Designing a minibinder against a CARD domain-containing protein

The target is a CARD domain-containing protein from the nematode Bursaphelenchus, and the sequence used here may be just one domain of it.

Target sequence: MNITEHSAEIPLNPSRQQLEHEKSLNMERVRKQLTDVNIRDLVPTLVARQVLRTYEMSTVYSKTDPDGQLDKLIELLRTRNHWLGPLIDALIRSGQTTVAENLLRHTQSEM

The starting binder is a 73-residue minibinder: SEEEEEDERAARALLRPFVNILRRDLRSQLEELDGGGGEAVVERLFREFRDAVKRMRRHLMDKLRRRRRRRRQ

Computed backbone of the complex, before any changes:
């Protein structure tokens, strides 16, 4: 009966609800970091990197305001297995390098 | 120089997690192809990986060099 390998300070088995909450917070933080980014500048790279399909690009562009475009992008990213690297690269290519670095540091610690 | 080595070490510290993310993404993309993409598609994926790393490294090094130059003025 040893507890030497498990700290009492750290939960051994986080609940499913806690993990889902942490995932939701992570995407909310990503959204906040993108608030001032022109989402239209990111989409072509995401399509080229096969994160988004062409018809999904159209659904993002169909939103008439920046917040709507961002909300749609976040919705689509939630359904992908590989989006973080391409998103950061798209930010670098579009000149949003500070946002890319902040996103990398934030999501690295959360993931 | 020692200052350049420090800049390179600092850049590498941010670059390493980015490379890890890109490697995971590349693995996922290759698994989605399941051998069906052919050599040209595979080569493009590795090229995009390499180019993304180079872009981030250049950015980080340029940023660190600009900060050092301003301090010397």
């Amino acid at each position: 009966m040893n507890i030497t390998e498990h700290s009492a300070e750290i939960p051994l088995n986080p609940s499913r609800q806690q993990l889902e909450h942490e995932k939701s917070l992570n995407m909310e933080r990503v959204r906040k970091q993108l608030t001032d980014v022109n989402i239209r500048d990111l989409v072509p790279t995401l399509v080229a990197r096969q994160v988004l399909r062409t018809y999904e690009m159209s659904t993002v562009y169909s939103k008439t305001d920046p917040d709507g475009q961002l909300d749609k992008l976040i919705e689509l990213l939630r359904t992908r297995n590989h989006w973080l690297g391409p998103l950061i690269d798209a930010l670098i290519r579009s000149g949003q390098t500070t946002v890319a670095e902040n996103l990398l540091r934030h999501t690295q610690s959360e993931m | 120089s020692e200052e350049e080595e420090e800049d390179e070490r600092a850049a590498r510290a941010l670059l390493r997690p980015f490379v890890n993310i890109l490697r995971r993404d590349l693995r996922s993309q290759l698994e989605e192809l399941d051998g069906g993409g052919g050599e040209a598609v595979v080569e493009r994926l590795f090229r995009e990986f390499r180019d993304a790393v180079k872009r981030m490294r250049r950015h980080l090094m340029d940023k660190l060099r600009r900060r050092r130059r301003r301090r010397r003025q």

The site is mostly helical. It includes the target's hydrophobic I88, I92 and L104, its charged R49, D89, R93 and E101, its small G85, and H82 in a loop. The binder faces this surface with helices 1 and 2. All structures and outcomes here come from computational predictions of the interface, not from measurement.

Each design is made from and compared with the reference, meaning the best design so far, which at first is the starting binder. Substitutions are always in the binder.

1. Q: With F18→I, L22→I, A52→R and R55→N, is binding to the target tightened or loosened? A: Greatly loosened, the prediction suggests. In the reference, binder F18 lies against target I88 and L104, binder L22 against target G85, and binder A52 against target D89, which also forms a salt bridge with binder R55. The variant cannot be placed reliably on the target, and no single substitution can be blamed.

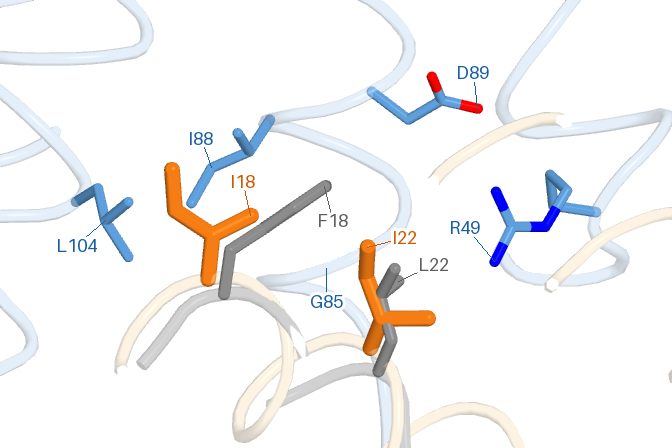
F18→I and L22→I, overlaid on the reference pose, with old side chains in gray, new ones in orange and target R49, G85, I88, D89 and L104 in blue. Each close-up shows one of several predicted models, with close polar atoms joined by dashes; the text counts only contacts that most of the models share.

2. Q: How would Q29→N change the binder's engagement with the target? A: It is predicted to weaken engagement. Q29, on binder helix 1, hydrogen-bonds to the backbone of target R49 and rests against target H82. Asparagine keeps the amide but makes no lasting contact, probably because it is one methylene shorter. Binder S28 gains contact with target H82, apparently too little to compensate.

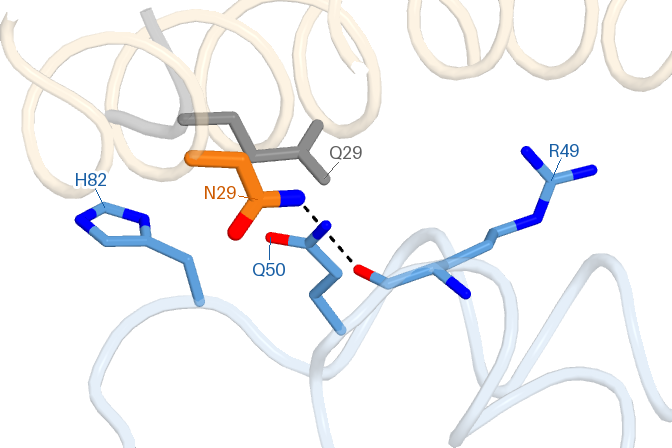
Q29→N, shown with target R49, Q50 and H82.

3. Q: Does the variant with F18→L, D25→T, R55→K and H59→Q show enhanced affinity over the reference? A: No, predicted affinity is sharply diminished. In the reference, binder D25 meets target H82 and hydrogen-bonds to the backbone of target G85, while binder H59 hydrogen-bonds to target E101. Both change along with the binder's aromatic F18 and salt-bridging R55. No dependable binding mode emerges, and the effects cannot be separated.

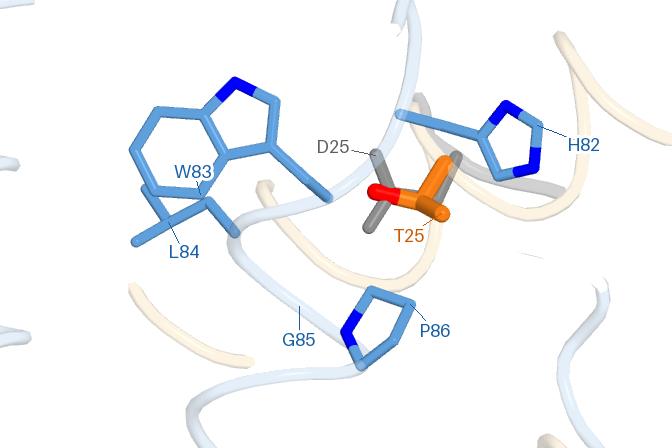
D25→T, overlaid on the reference pose, with target H82, W83, L84, G85 and P86.

4. Q: With R55→Q alone, is binding tightened or loosened? A: Much loosened, by the look of the prediction. R55, on binder helix 2, forms a salt bridge with target D89 and lies along target R93 despite their like charges. With glutamine, the binder's placement becomes uncertain. A shorter, neutral side chain cannot form that salt bridge, which plausibly contributes to the loss.

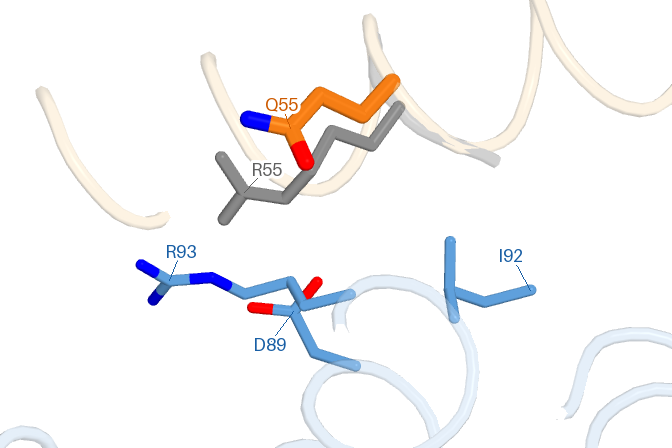
R55→Q, overlaid on the reference pose, with target D89, I92 and R93.

5. Q: How would R55→E change engagement? A: It weakens modelled engagement severely. Glutamate could in principle attract target R93, but it also puts a negative charge where arginine pairs with target D89. No credible complex is found, which suggests that pairing with the aspartate matters more than relieving the repulsion between arginines.

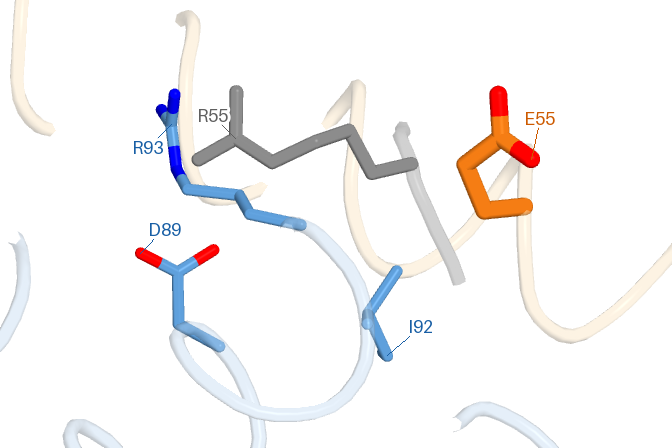
R55→E, shown with target D89, I92 and R93.

6. Q: Does the H59→Y variant show enhanced affinity over the reference? A: No, its computed affinity is diminished. H59, on binder helix 2, sits against target I92, T97 and E101 and hydrogen-bonds to that glutamate. Tyrosine keeps the bond and adds one to target T97, but loses touch with target I92. An extra hydrogen bond does not guarantee a better design.

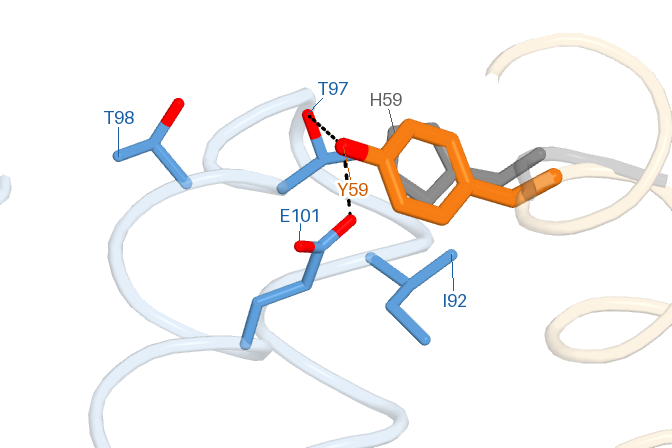
H59→Y, shown with target I92, T97, T98 and E101.

7. Q: With R55→Y, is binding tightened or loosened? A: Loosened by a wide margin, as modelled. A tyrosine ring can stack against an arginine such as target R93, but it has no positive charge to offer target D89. The binder again has no trustworthy position, so bulk seems a poor replacement for arginine's chemistry.

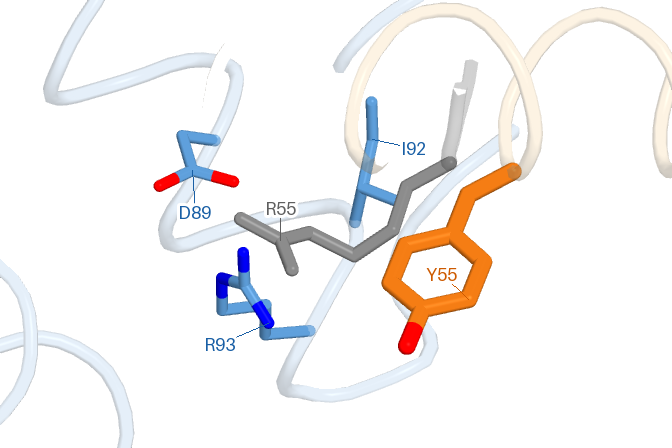
R55→Y, shown with target D89, I92 and R93.

8. Q: How would F18→S, L22→F, Q29→M and H59→F change engagement? A: They are predicted to weaken it greatly. Serine removes the ring that covers target I88 and L104, and phenylalanine at binder position 22 adds bulk where leucine meets target G85. The other substitutions remove the groups that hydrogen-bond to target E101 and the backbone of target R49. Any of these could matter, and the complex is too uncertain to show which.

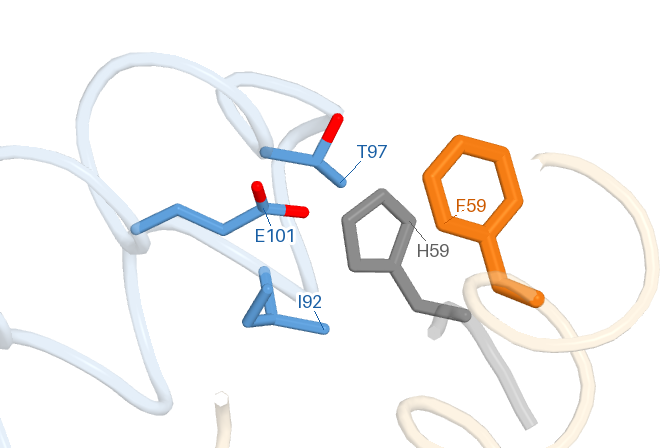
H59→F, overlaid on the reference pose, with target I92, T97 and E101.

9. Q: Does the L14→Y variant show enhanced affinity? A: No, expected affinity is diminished. L14, on binder helix 1, leans on target R105, whereas the larger, more polar tyrosine contacts target E101 instead. The change of partner does not clearly explain the loss. The starting binder is still the reference.

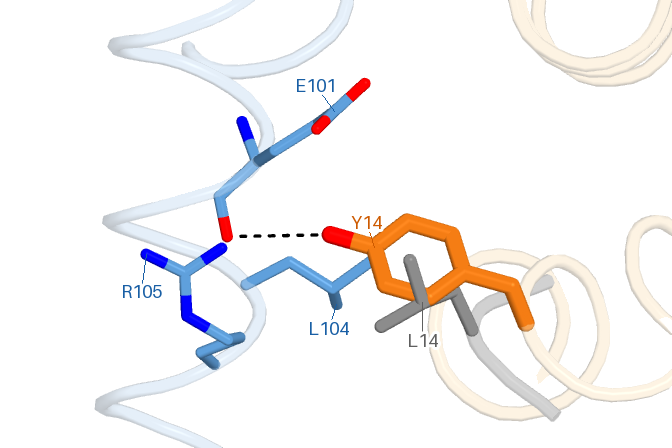
L14→Y, shown with target E101, L104 and R105.

10. Q: With F18→Y, is binding tightened or loosened? A: Tightened, according to the prediction, and this design becomes the reference. On binder helix 1, tyrosine covers target I88 and L104 as phenylalanine does, keeping an aromatic ring on this hydrophobic patch while adding a hydroxyl. Its partners are unchanged, so the contacts do not account for the gain.

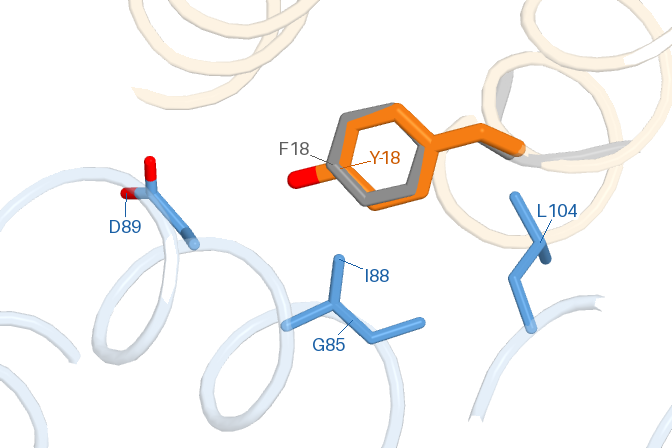
F18→Y, shown with target G85, I88, D89 and L104.

11. Q: How would H59→Y change engagement now that the binder carries Y18? A: It again weakens predicted engagement. This time tyrosine keeps histidine's contacts with target I92, T97 and E101 and adds a hydrogen bond to the threonine. Losing target I92 therefore cannot explain both this result and design 6, and the cause remains unclear.

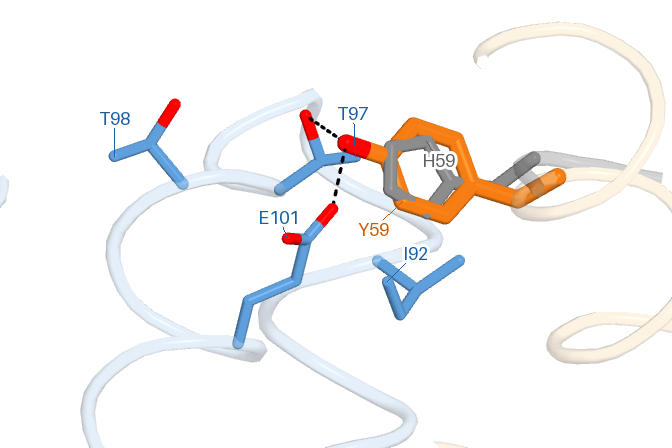
H59→Y in the Y18 binder, shown with target I92, T97, T98 and E101.

12. Q: Does the R55→K variant show enhanced affinity over the reference? A: No, predicted affinity is greatly diminished. Binder R55 bridges to target D89 while lying close to target R49 and R93. Lysine keeps the positive charge, yet yields no reliable placement. Charge alone seems insufficient: arginine's reach and its flat, hydrogen-bonding guanidinium group may be needed, which would also fit the glutamine, glutamate and tyrosine results.

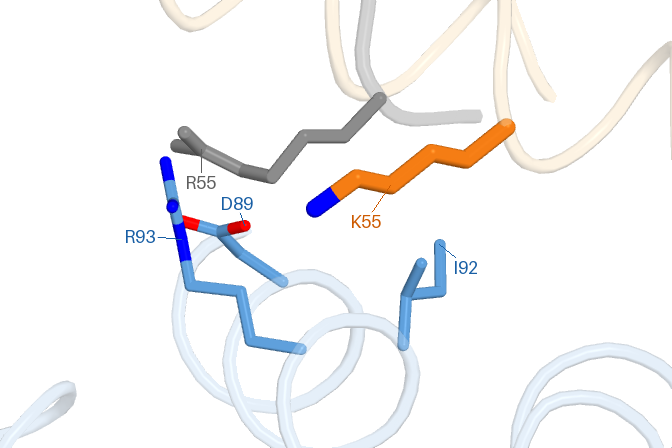
R55→K, shown with target D89, I92 and R93.

13. Q: With P17→G, A52→L, R55→Y and H59→L, is binding tightened or loosened? A: Much loosened, as computed. Flexible glycine replaces a proline that contacts target L104 and Q108, and leucine enlarges the side chain beside target D89. The binder also gives up the groups that bridge to that aspartate and hydrogen-bond to target E101, and its position is left unresolved. R55→Y is a likely contributor, given design 7, but the others may add to the damage.

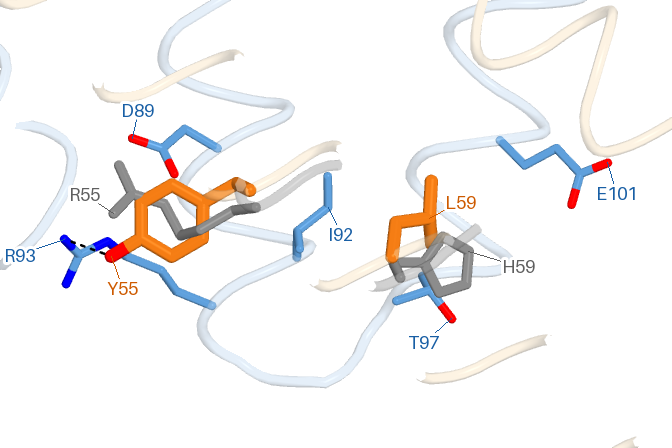
R55→Y and H59→L, shown with target D89, I92, R93, T97 and E101.

14. Q: How would Y18→F, L22→Q, E48→Y and L60→Y change engagement? A: They weaken modelled engagement drastically. Y18→F reverses design 10, L22→Q makes the side chain beside target G85 polar, and E48→Y removes the charge that pairs with target R49. L60→Y enlarges a residue that only grazes target E101. No convincing complex forms, and each substitution's share is unknown.

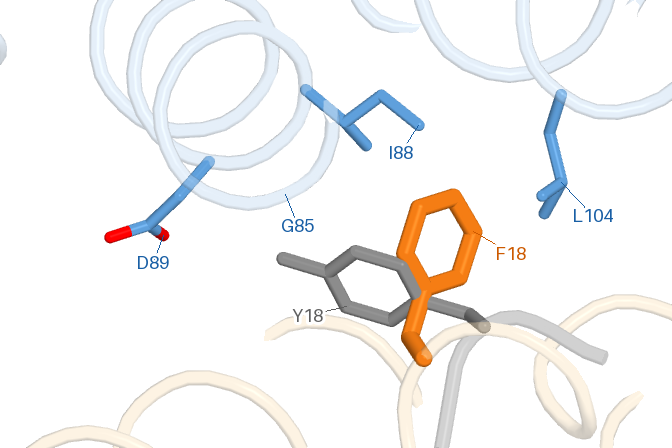
Y18→F, overlaid on the reference pose, with target G85, I88, D89 and L104.

15. Q: Does the variant with E2→P, S28→E, A52→M and H59→Y show enhanced affinity? A: Yes, predicted affinity is greatly enhanced, and all four substitutions join Y18 in the new reference. On binder helix 2, the long, flexible M52 reaches target R49 and P86 as well as D89, alanine's only partner. On helix 1, E28 settles against target H82, which serine merely brushes. Binder Y59 keeps histidine's partners, and position 2 makes no stable contact before or after. Elsewhere, binder Y18 gains contact and a backbone hydrogen bond with target G85, and binder R55 now also lies against target D89. Binder I21 leaves target L84, and binder K63 is no longer near the like-charged target R105. Better filling by M52 and E28 is a plausible cause, but neither is tested alone, and H59→Y, twice unfavorable by itself, may either help here or simply be carried along.

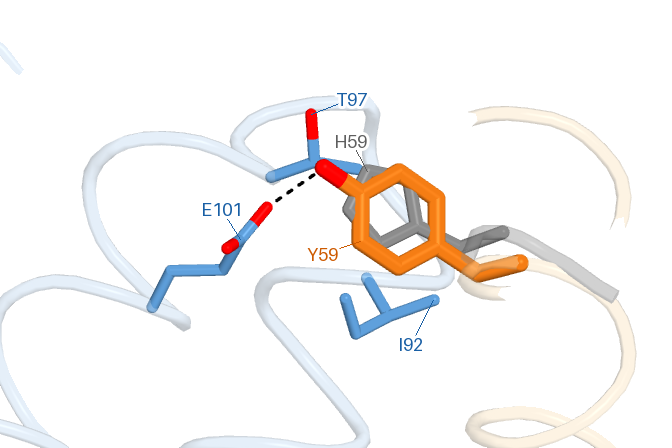
H59→Y, shown with target I92, T97 and E101.

16. Q: With P17→T, Y18→V, R24→M and Y59→K, is binding tightened or loosened? A: Greatly loosened, going by the prediction. Valine lacks the ring and hydroxyl that binder Y18 presents to target G85, I88 and L104, and lysine replaces the ring lying across target I92, T97 and E101. In the reference, binder P17 meets target Q108, and binder R24 just skims target M111. The variant has no settled placement, and the lost rings are likely but unproven causes.

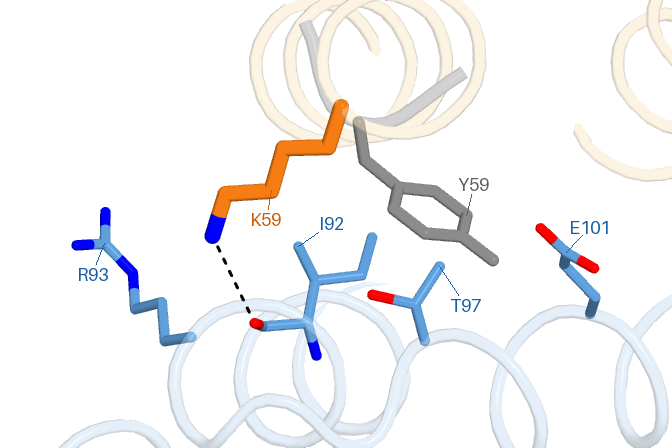
Y59→K, shown with target I92, R93, T97 and E101.

17. Q: How would Y18→M, R24→Y, R44→K and R55→L change engagement? A: They weaken predicted engagement greatly, and the binder shifts on the target. Binder M18 contacts target E101, L104 and R105, giving up target G85 and I88, while binder L55 retains only target I92 and loses the salt bridge. Binder position 24 moves from target M111 to L19, and position 44 trades a faint contact with target Q50 for one with A48. Binder L22 slides from target G85 to I88, binder I21 gains target L104 and T107, and binder M52 loses target R49 and P86. The new contacts apparently cannot replace the old ones, though no substitution is isolated.

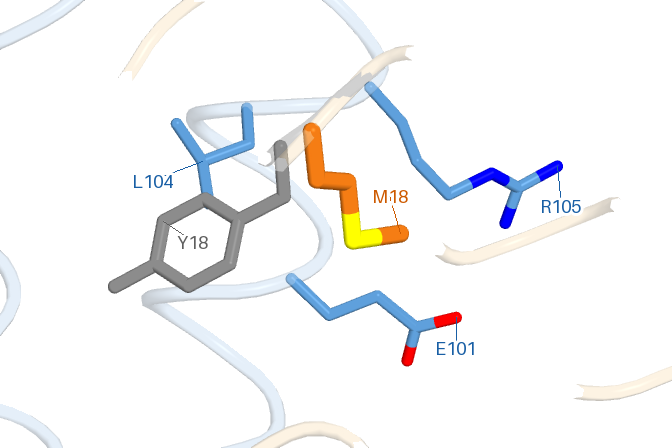
Y18→M, with the reference binder overlaid on the variant's pose, beside target E101, L104 and R105.

The best design overall is design 15, which carries E2→P, F18→Y, S28→E, A52→M and H59→Y. It is predicted to bind far better than the starting binder, and its interface is modelled with confidence.

Final sequence: SPEEEEDERAARALLRPYVNILRRDLREQLEELDGGGGEAVVERLFREFRDMVKRMRRYLMDKLRRRRRRRRQ

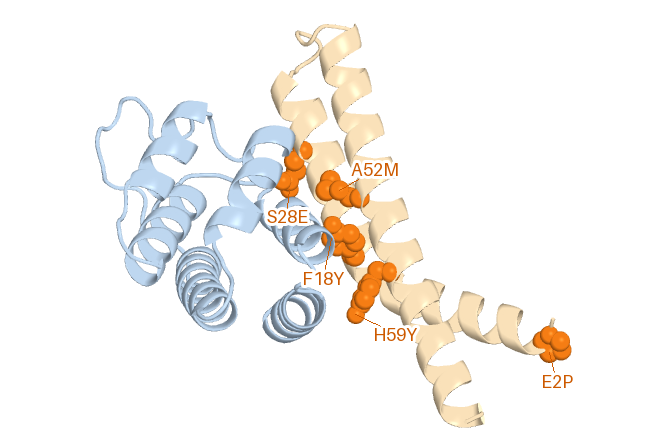
The whole final complex, with the target in pale blue, the binder in pale orange and side chains that differ from the start as orange spheres.

Against this target, the predictions most clearly favor arginine at binder position 55, paired with target D89. They also favor tyrosine at position 18, covering target I88 and L104 and, in the final design, hydrogen-bonding to the backbone of target G85. Binder M52, E28 and Y59 are favored only as part of a combination: a long nonpolar chain across target R49, P86 and D89, a longer polar chain at target H82, and a hydrogen-bonding ring by target I92, T97 and E101.

Around these, binder D25 and Q29 meet target H82, and binder K63 forms a salt bridge with target E101. Binder P17, L22, E48 and M56 contact target Q108, G85, R49 and I92 respectively, though none is varied alone. The predictions disfavor replacing binder R55, even with lysine, shortening Q29 to asparagine, putting tyrosine at position 14, and making H59→Y by itself.